# Reading a nanobody interface with an mRNA interferase

The starting design is a 123-residue nanobody that sits against the strands and loops of a bacterial mRNA interferase, mainly through its CDR2 and CDR3 loops.

Target sequence: MELNRGDIVIVNLYPKKGDEVGKIRPAVIISGNDENSILDTVILLPFSTDLLDDMFPYRLRIEKRDNLKENSDILINQIRTLSKTRIKEKIAKLSNEEYDLVIQALCKNFQ

Starting nanobody: QVQLQESGGGLVQAGGSLRLSCTTSGRTFDSLDMSWFRQAPGEEREFVGAITSNGGSTYYADSVKGRFTISRDNAKNTFYLQMNSLKTEDTAVYYCAAGDYFVGGNADYYEYWGQGTQVTVSS

Predicted starting complex, target first:
């Protein structure tokens, strides 16, 4: 599966040992495409449907689209590096403008 | 951990109505997205519909739109499937399933399942 920055994917965030299932939820890939092509991991931000208004830069609201079935907040402060084996499928994509806002929000969290 | 229990299945004539219930325990019901699936003999589980925890949005398979209605009662930790205008094709074991996020109609994405309740629609 080719994974690109801004792809919205279904991920397993908490795999259990053996055949146990962990939490399944959407996330957006924020790692660059060079890294995504070379490494066995990607860097991503998970989504939540517990929507909180006015939480920039800790959350960024996006509307449902394609196979993302619920309006969601991107949890900017919950950055994760995960093995590509935890990615189940691509379901949507951020626009370039939305991706830029995610990166802007992420950078603000380090200031 | 979440535990789910279906009830309300039975025998009904075509054109009739039936209401299924799914009661939850273990976690706060308010945080769960709930789905109904069904399985006829010799077939794979089929998505019927879902209701989200946030905003109460509902989604239905095309085969049941306009005939089935999903609802929830957070005070009773109960999730309902109202089935109207039943057809013989609706005969199946009906399962409720739950997760933290509605991820569509793929049964493999659901962590928690009930034991099922039989619905039989006679002609």
């Amino acid at each position: 599966m080719e994974l690109n920055r801004g792809d919205i994917v279904i991920v397993n965030l908490y795999p259990k040992k053996g055949d146990e299932v962990g939490k399944i939820r959407p996330a957006v890939i924020i790692s660059g495409n060079d890294e995504n092509s070379i490494l066995d991991t990607v860097i991503l931000l998970p989504f939540s449907t517990d929507l909180l208004d006015d939480m920039f830069p800790y959350r960024l609201r996006i509307e449902k689209r394609d196979n993302l079935k619920e309006n969601s907040d991107i949890l900017i402060n919950q950055i994760r590096t995960l093995s590509k084996t935890r990615i189940k499928e691509k379901i949507a994509k951020l626009s370039n403008e939305e991706y830029d806002l995610v990166i802007q929000a992420l950078c603000k969290n380090f200031q | 951990q979440v535990q789910l229990q279906e009830s309300g299945g039975g025998l009904v004539q075509a054109g009739g109505s039936l209401r299924l219930s799914c009661t939850t325990s273990g976690r706060t019901f308010d945080s769960l997205d709930m789905s109904w699936f069904r399985q006829a003999p010799g077939e794979e589980r089929e998505f019927v519909g879902a209701i989200t925890s946030n905003g109460g949005s509902t989604y239905y398979a095309d085969s049941v739109k306009g005939r089935f209605t999903i609802s929830r009662d957070n005070a009773k930790n109960t999730f309902y499937l109202q089935m109207n205008s039943l057809k013989t094709e609706d005969t199946a074991v009906y399962y409720c399933a739950a997760g933290d996020y509605f991820v569509g109609g793929n049964a493999d994405y659901y962590e928690y399942w009930g034991q099922g309740t039989q619905v039989t629609v006679s002609s």

In the binder's CDR3, Tyr101 lies against target Arg25, Pro26, Phe47 to Thr49 and Glu70, while Tyr109 reaches target Lys88 and Glu89. CDR2 meets target Thr49, Lys69 and Glu70. Numbering is sequential along each chain and follows no antibody scheme.

All structures and outcomes here come from computed predictions, not measurements. Each candidate edits the best nanobody so far, called the template, and is compared with it.

## Y109D

Binder Tyr109 rests on target Lys88 and Glu89, hydrogen bonding to the latter. Is Y109D predicted to harm or help the complex?

Result: Harm. No reliable pose emerges. Aspartate removes the ring and probably brings a repelling charge toward target Glu89.

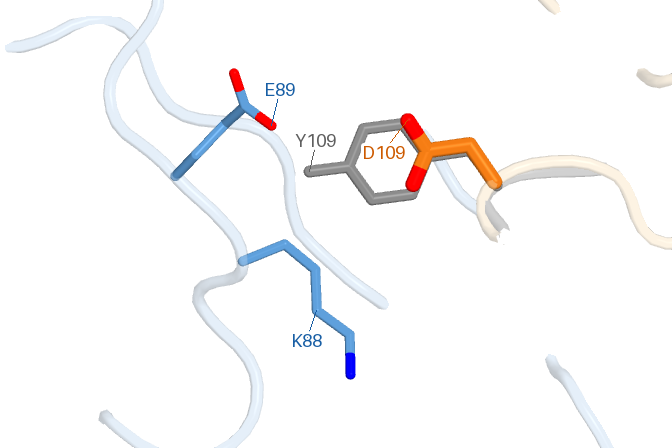
Y109D is overlaid on the template's pose near target Lys88 and Glu89, with the old side chain gray, the new one orange and target residues blue. Only one of the repeated predictions is pictured each time, with dashes for its possible hydrogen bonds; the text follows the consensus of the predictions, so the two can differ.

## Y59F/Y109M

Binder Tyr59, in CDR2, touches target Lys69 and hydrogen bonds to its backbone, while binder Tyr109 bonds to target Glu89. Would Y59F/Y109M be expected to bind less well than the template?

Result: Yes, far less well. Its placement is uncertain. Losing both bonding hydroxyls may be the cause, though neither edit is tested alone.

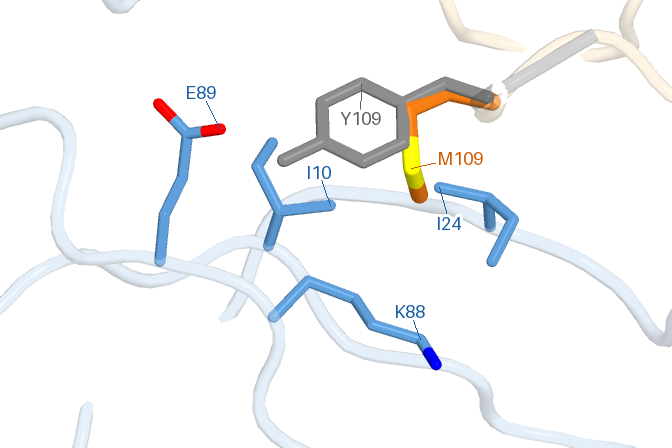
Y109M is overlaid on the template's pose beside target Ile10, Ile24, Lys88 and Glu89.

## G55D

Binder Gly55, in CDR2, has no stable contact with the target. Does G55D leave the target more firmly bound in the prediction?

Result: Yes, more firmly. Asp55 forms a salt bridge with target Lys64, and this charge pairing probably steadies the loop. Binder Ser57 also gains a hydrogen bond to that lysine, binder Asn54 bonds to the backbone of target Asn71, and binder Glu111 meets target Val21. This candidate becomes the template.

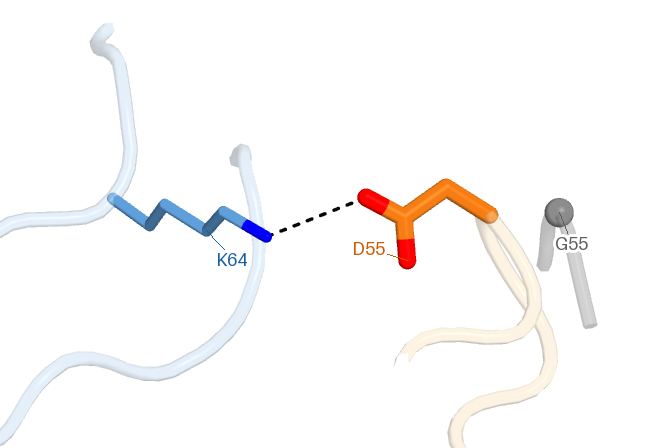
G55D is shown with target Lys64.

## T52R/E111Y

Binder Thr52, in CDR2, leans on target Glu70, and Glu111, in CDR3, on target Val21. What does T52R/E111Y do to predicted affinity?

Result: Lowers it sharply. Either larger side chain might crowd the interface, but without a trustworthy pose the cause stays open.

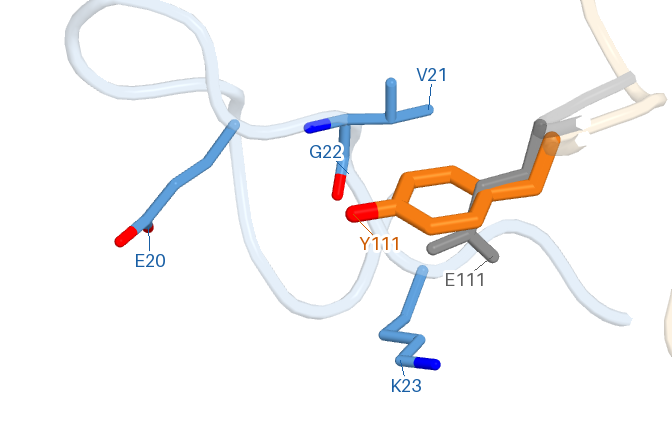
E111Y is overlaid on the template's pose near target Glu20 to Lys23.

## F102A

Binder Phe102, in CDR3, lies along target Lys69, and its backbone hydrogen bonds to target Glu70. Is F102A harmful or helpful to the modelled complex?

Result: Harmful. Alanine only grazes those residues, and binder Tyr101 loses contact with target Phe47, although binder Asp100 gains a salt bridge to target Lys23. The ring probably supplies packing that a methyl group cannot.

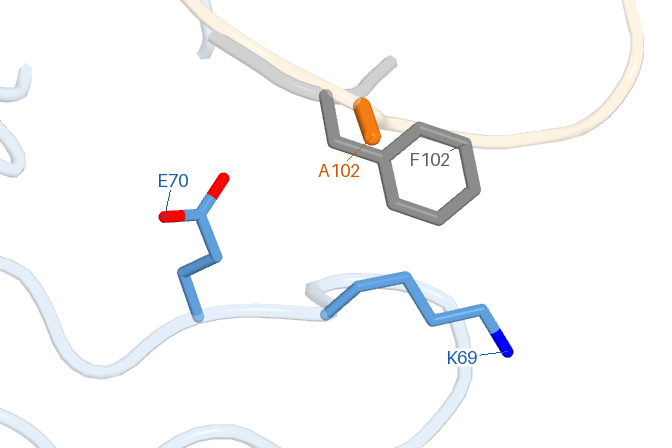
F102A is shown with target Lys69 and Glu70.

## D100E

Binder Asp100, in CDR3, forms a salt bridge with target Arg25. Would D100E be predicted to bind less well?

Result: No, about as well. Glutamate keeps the bridge, suggesting that charge matters more than length here. The template retains aspartate.

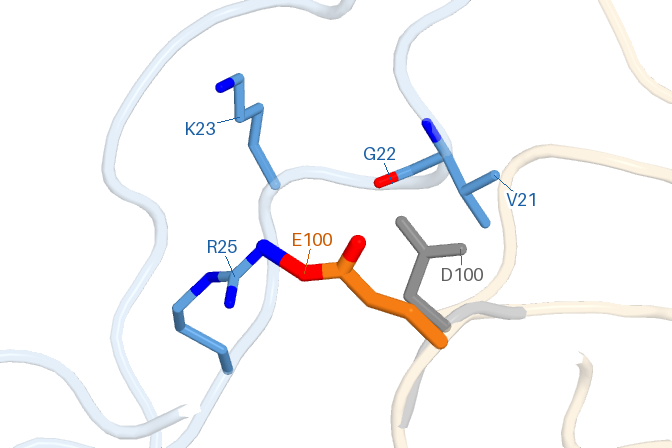
D100E is shown with target Val21, Gly22, Lys23 and Arg25.

## D108Y/E111L

In the binder's CDR3, Asp108 has no consistent partner, and Glu111 touches target Val21. Is D108Y/E111L expected to hold the target more firmly?

Result: No, less firmly. Tyr108 only brushes target Asn12 and Lys88, and Leu111 scarcely reaches target Lys23. Removing two acids near these lysines may cost attraction while adding little packing.

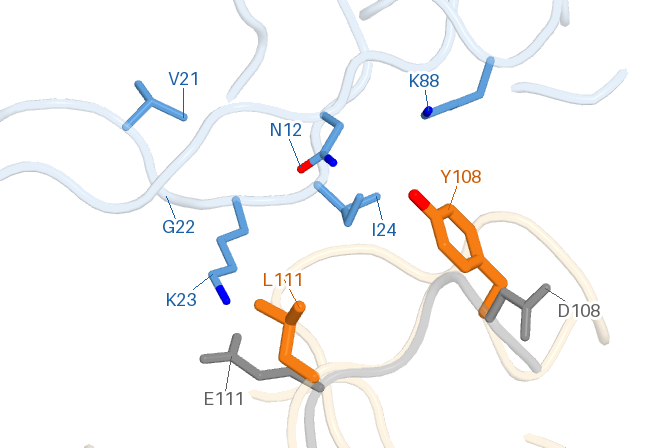
D108Y/E111L is shown with target Asn12, Val21, Lys23 and Lys88.

## S57D/Y109R

Binder Ser57, in CDR2, hydrogen bonds to target Lys64. Binder Tyr109 now covers target Ile10 and Ile24 as well as Lys88 and Glu89. How does S57D/Y109R change computed affinity?

Result: Lowers it. Asp57 pairs with target Lys64 and Arg109 with target Glu89, but the tyrosine's other contacts vanish, and binder Arg27 sits near the like charge of target Lys23. The new salt bridges apparently cannot offset these costs.

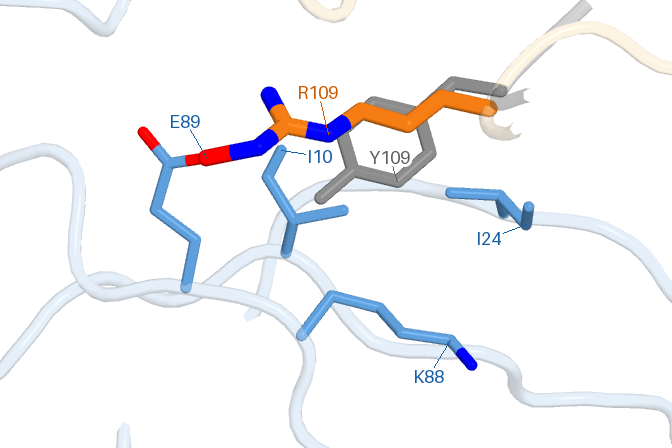
Y109R is shown with target Ile10, Ile24, Lys88 and Glu89.

## Y109F

This edit removes only the hydroxyl of binder Tyr109, which bonds to target Glu89. Is Y109F predicted to harm or help?

Result: Harm. The ring still touches target Lys88 and Glu89, but loses the hydrogen bond and both isoleucines. The hydroxyl may therefore help position the ring.

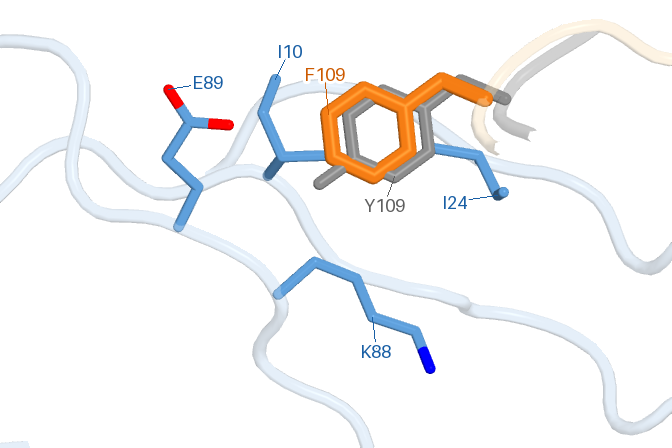
Y109F is shown with target Ile10, Ile24, Lys88 and Glu89.

## Y101L

Binder Tyr101 nestles against target Pro26 and Phe47 to Thr49, and hydrogen bonds to target Ser72. Would Y101L bind less well in the prediction?

Result: Yes, less well. Leucine contacts only target Arg25 and Pro26, the nanobody shifts, and binder Asp100 loses its salt bridge. A branched side chain seems a poor substitute for a flat ring here.

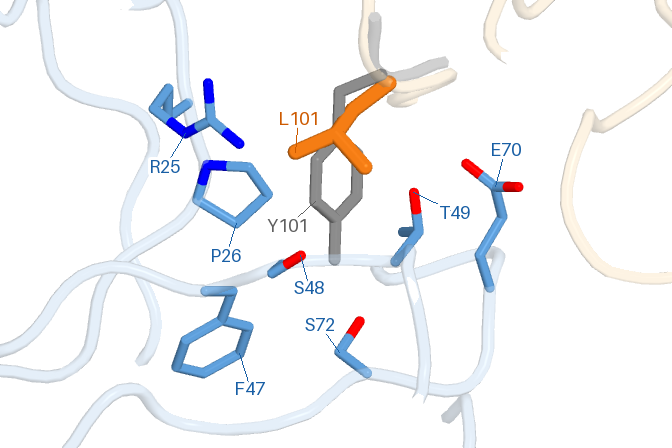
Y101L is shown with target Arg25, Pro26, Phe47 to Thr49 and Ser72.

## S31K/V103L

Binder Ser31, in CDR1, makes no lasting contact, while Val103, in CDR3, touches target Ile10. Is the target predicted to be held more firmly after S31K/V103L?

Result: Yes, more firmly. Lys31 forms a salt bridge with target Asp50, Leu103 settles on target Ile24 and Pro26, and binder Tyr101 regains target Glu70. Charge pairing, longer hydrophobic reach or both could be responsible. Both edits enter the template.

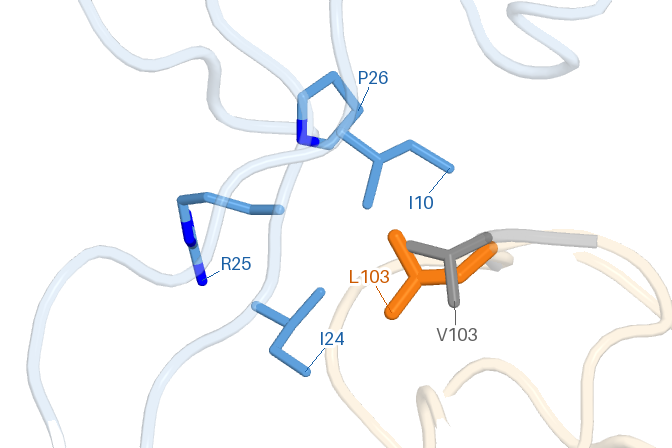
V103L is shown with target Ile10, Ile24, Arg25 and Pro26.

## Y101F

Binder Tyr101 offers its hydroxyl to target Ser72, a bond phenylalanine cannot make. What does Y101F do to expected affinity?

Result: Leaves it about unchanged. The ring lies against target Arg25, Pro26 and Phe47 to Thr49, so the hydrogen bond appears dispensable. The edit is not carried forward.

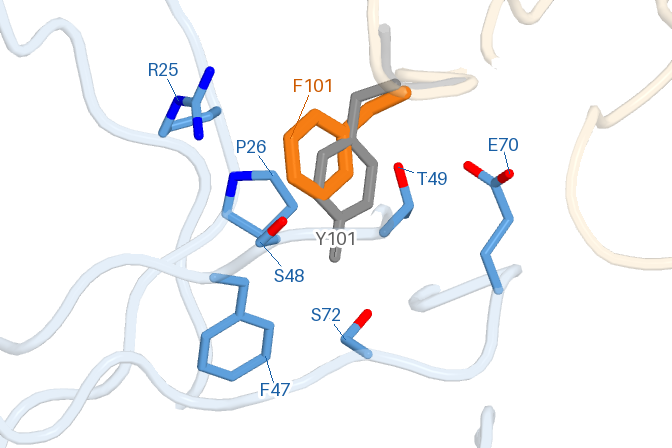
Y101F is shown with target Arg25, Pro26, Phe47 to Thr49 and Ser72.

## D100S

Binder Asp100 pairs with target Arg25, and its backbone now bonds to target Thr49. Is D100S harmful or helpful to the computed complex?

Result: Very harmful. The nanobody cannot be placed reliably. Since glutamate is tolerated here, the missing negative charge is the likely cause.

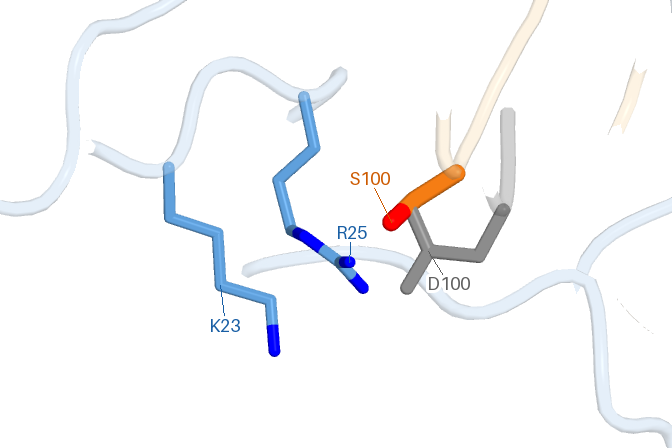
D100S is overlaid on the template's pose near target Lys23 and Arg25.

## S57L/L103W

Binder Ser57 bonds to target Lys64, and binder Leu103 rests on target Ile24 and Pro26. Would S57L/L103W be expected to bind less well?

Result: Yes, far less well. Trp103 spreads over target Ile10 and Ile24 to Pro26, but Leu57 hardly meets target Lys64. Binder Asp55 loses its salt bridge, Tyr59 its hydrogen bond and Tyr101 its contact with target Ser48. The bulky ring, the lost serine hydroxyl or both may unsettle the interface.

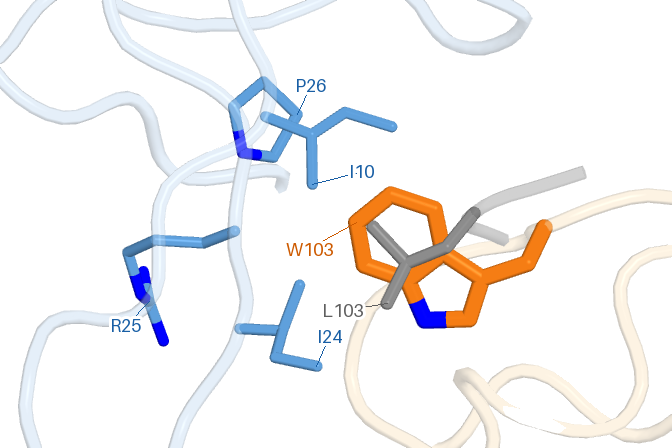
L103W is shown with target Ile10, Ile24, Arg25 and Pro26.

## T52S

Binder Thr52 sits against target Glu70. Does T52S, which removes a methyl group, give a firmer predicted hold?

Result: No, a weaker one. Serine keeps that contact and even adds a hydrogen bond to target Glu70, so the contacts do not explain the loss.

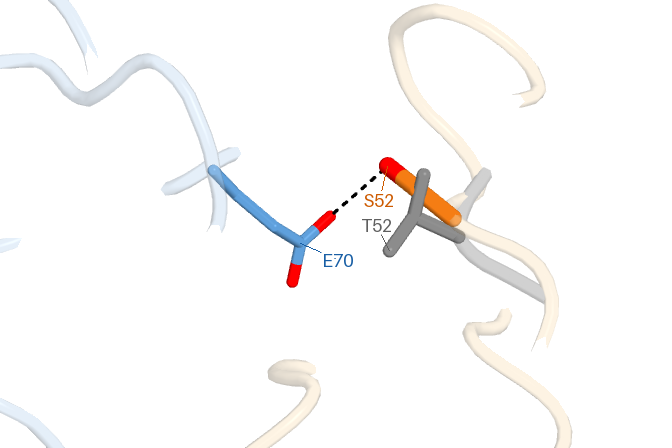
T52S is shown with target Glu70.

## S53R/F102W

Binder Ser53, in CDR2, skims target Glu70, while binder Phe102 engages target Lys69 and Glu70. What does S53R/F102W do to modelled affinity?

Result: Lowers it. Trp102 preserves the old contacts, and Arg53 hydrogen bonds to target Thr49 and pairs with target Asp50. Binder Lys31 loses its own bridge to that aspartate, so the positive charges may compete, though the larger ring could also be at fault.

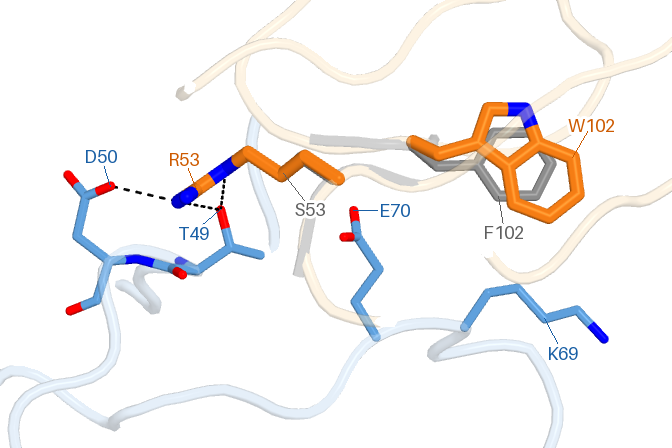
S53R/F102W is shown with target Thr49, Asp50, Lys69 and Glu70.

## D108G

Binder Asp108 now makes glancing contact with target Ile24. Is D108G predicted to harm or help?

Result: Neither; it is roughly neutral. Glycine is just as peripheral, suggesting that this side chain contributes little. The template keeps Asp108.

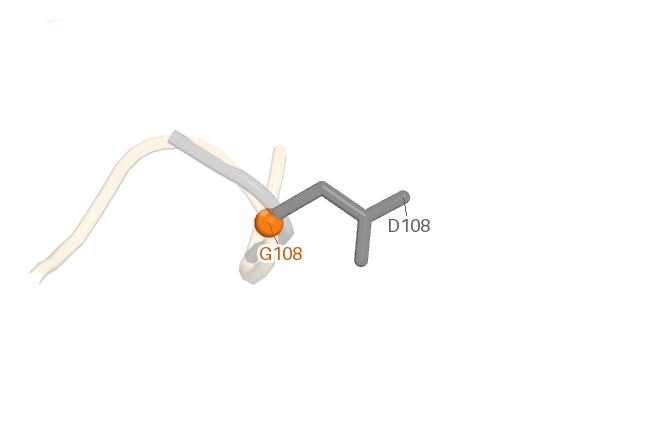
D108G is shown with no target residue near enough to draw.

## Y109A

Binder Tyr109 spans target Ile10, Ile24, Lys88 and Glu89. Would Y109A be predicted to bind less well?

Result: Yes, less well. Alanine, apparently too short for this patch, makes no stable contact. Binder Leu103 picks up target Ile10, but Tyr101 loses target Glu70 and Glu111 loses target Val21.

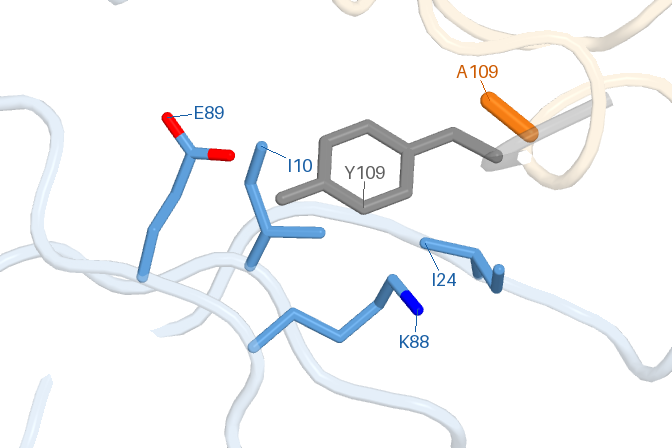
Y109A is shown with target Ile10, Ile24, Lys88 and Glu89.

## Y101H

Binder Tyr101 touches target Pro26, Phe47 to Thr49 and Glu70, and bonds to target Ser72. Is Y101H expected to leave the target more firmly bound?

Result: Yes, more firmly. Histidine lies against target Arg25, Pro26 and Phe47 to Thr49, consistent with a site that suits flat rings. Phenylalanine touches the same residues, so the contacts leave histidine's advantage unexplained. This candidate becomes the template.

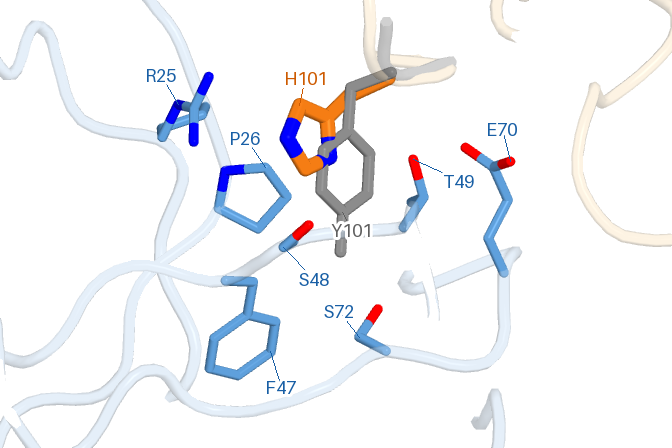
Y101H is shown with target Arg25, Pro26, Phe47 to Thr49, Glu70 and Ser72.

## What the target wants from a binder

The highest-ranked design carries S31K/G55D/Y101H/V103L. It ranks far above the start, and its interface is predicted with moderate confidence.

Final nanobody: QVQLQESGGGLVQAGGSLRLSCTTSGRTFDKLDMSWFRQAPGEEREFVGAITSNDGSTYYADSVKGRFTISRDNAKNTFYLQMNSLKTEDTAVYYCAAGDHFLGGNADYYEYWGQGTQVTVSS

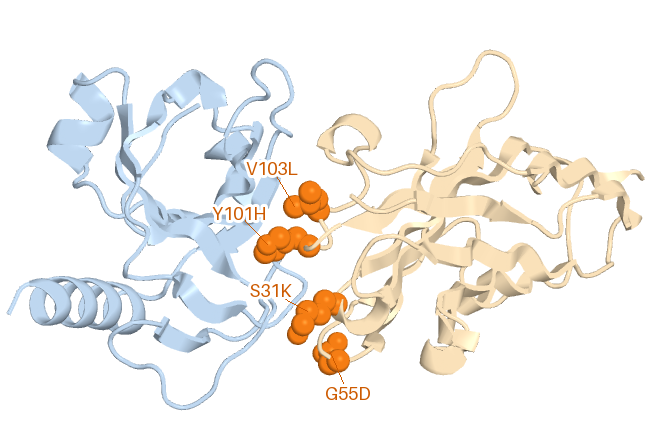
The final complex shows the target in pale blue and the binder in pale orange, with side chains that differ from the start as orange spheres.

In the binder's CDR3, the predictions favor an acid at 100 for target Arg25 and a flat ring at 101 against target Pro26 and Phe47 to Thr49, with histidine the best tried. They also favor phenylalanine at 102 along target Lys69, and tyrosine at 109, whose ring and hydroxyl together engage target Ile10, Ile24, Lys88 and Glu89. Binder position 108 appears to matter little.

Around this core, they favor binder Asp55 and Ser57 facing target Lys64, and binder Thr52 against target Glu70. Binder Lys31, opposite target Asp50, and Leu103, on target Ile24 and Pro26, are supported only as a pair.

They argue against removing the charge at binder position 100, the ring at 101 or 102, or the tyrosine at 109. Bulky replacements at 52, 53, 102, 103 and 111 also fare poorly, though each is tested alongside another edit. A new salt bridge or broader contact looks most promising when the existing interface stays intact.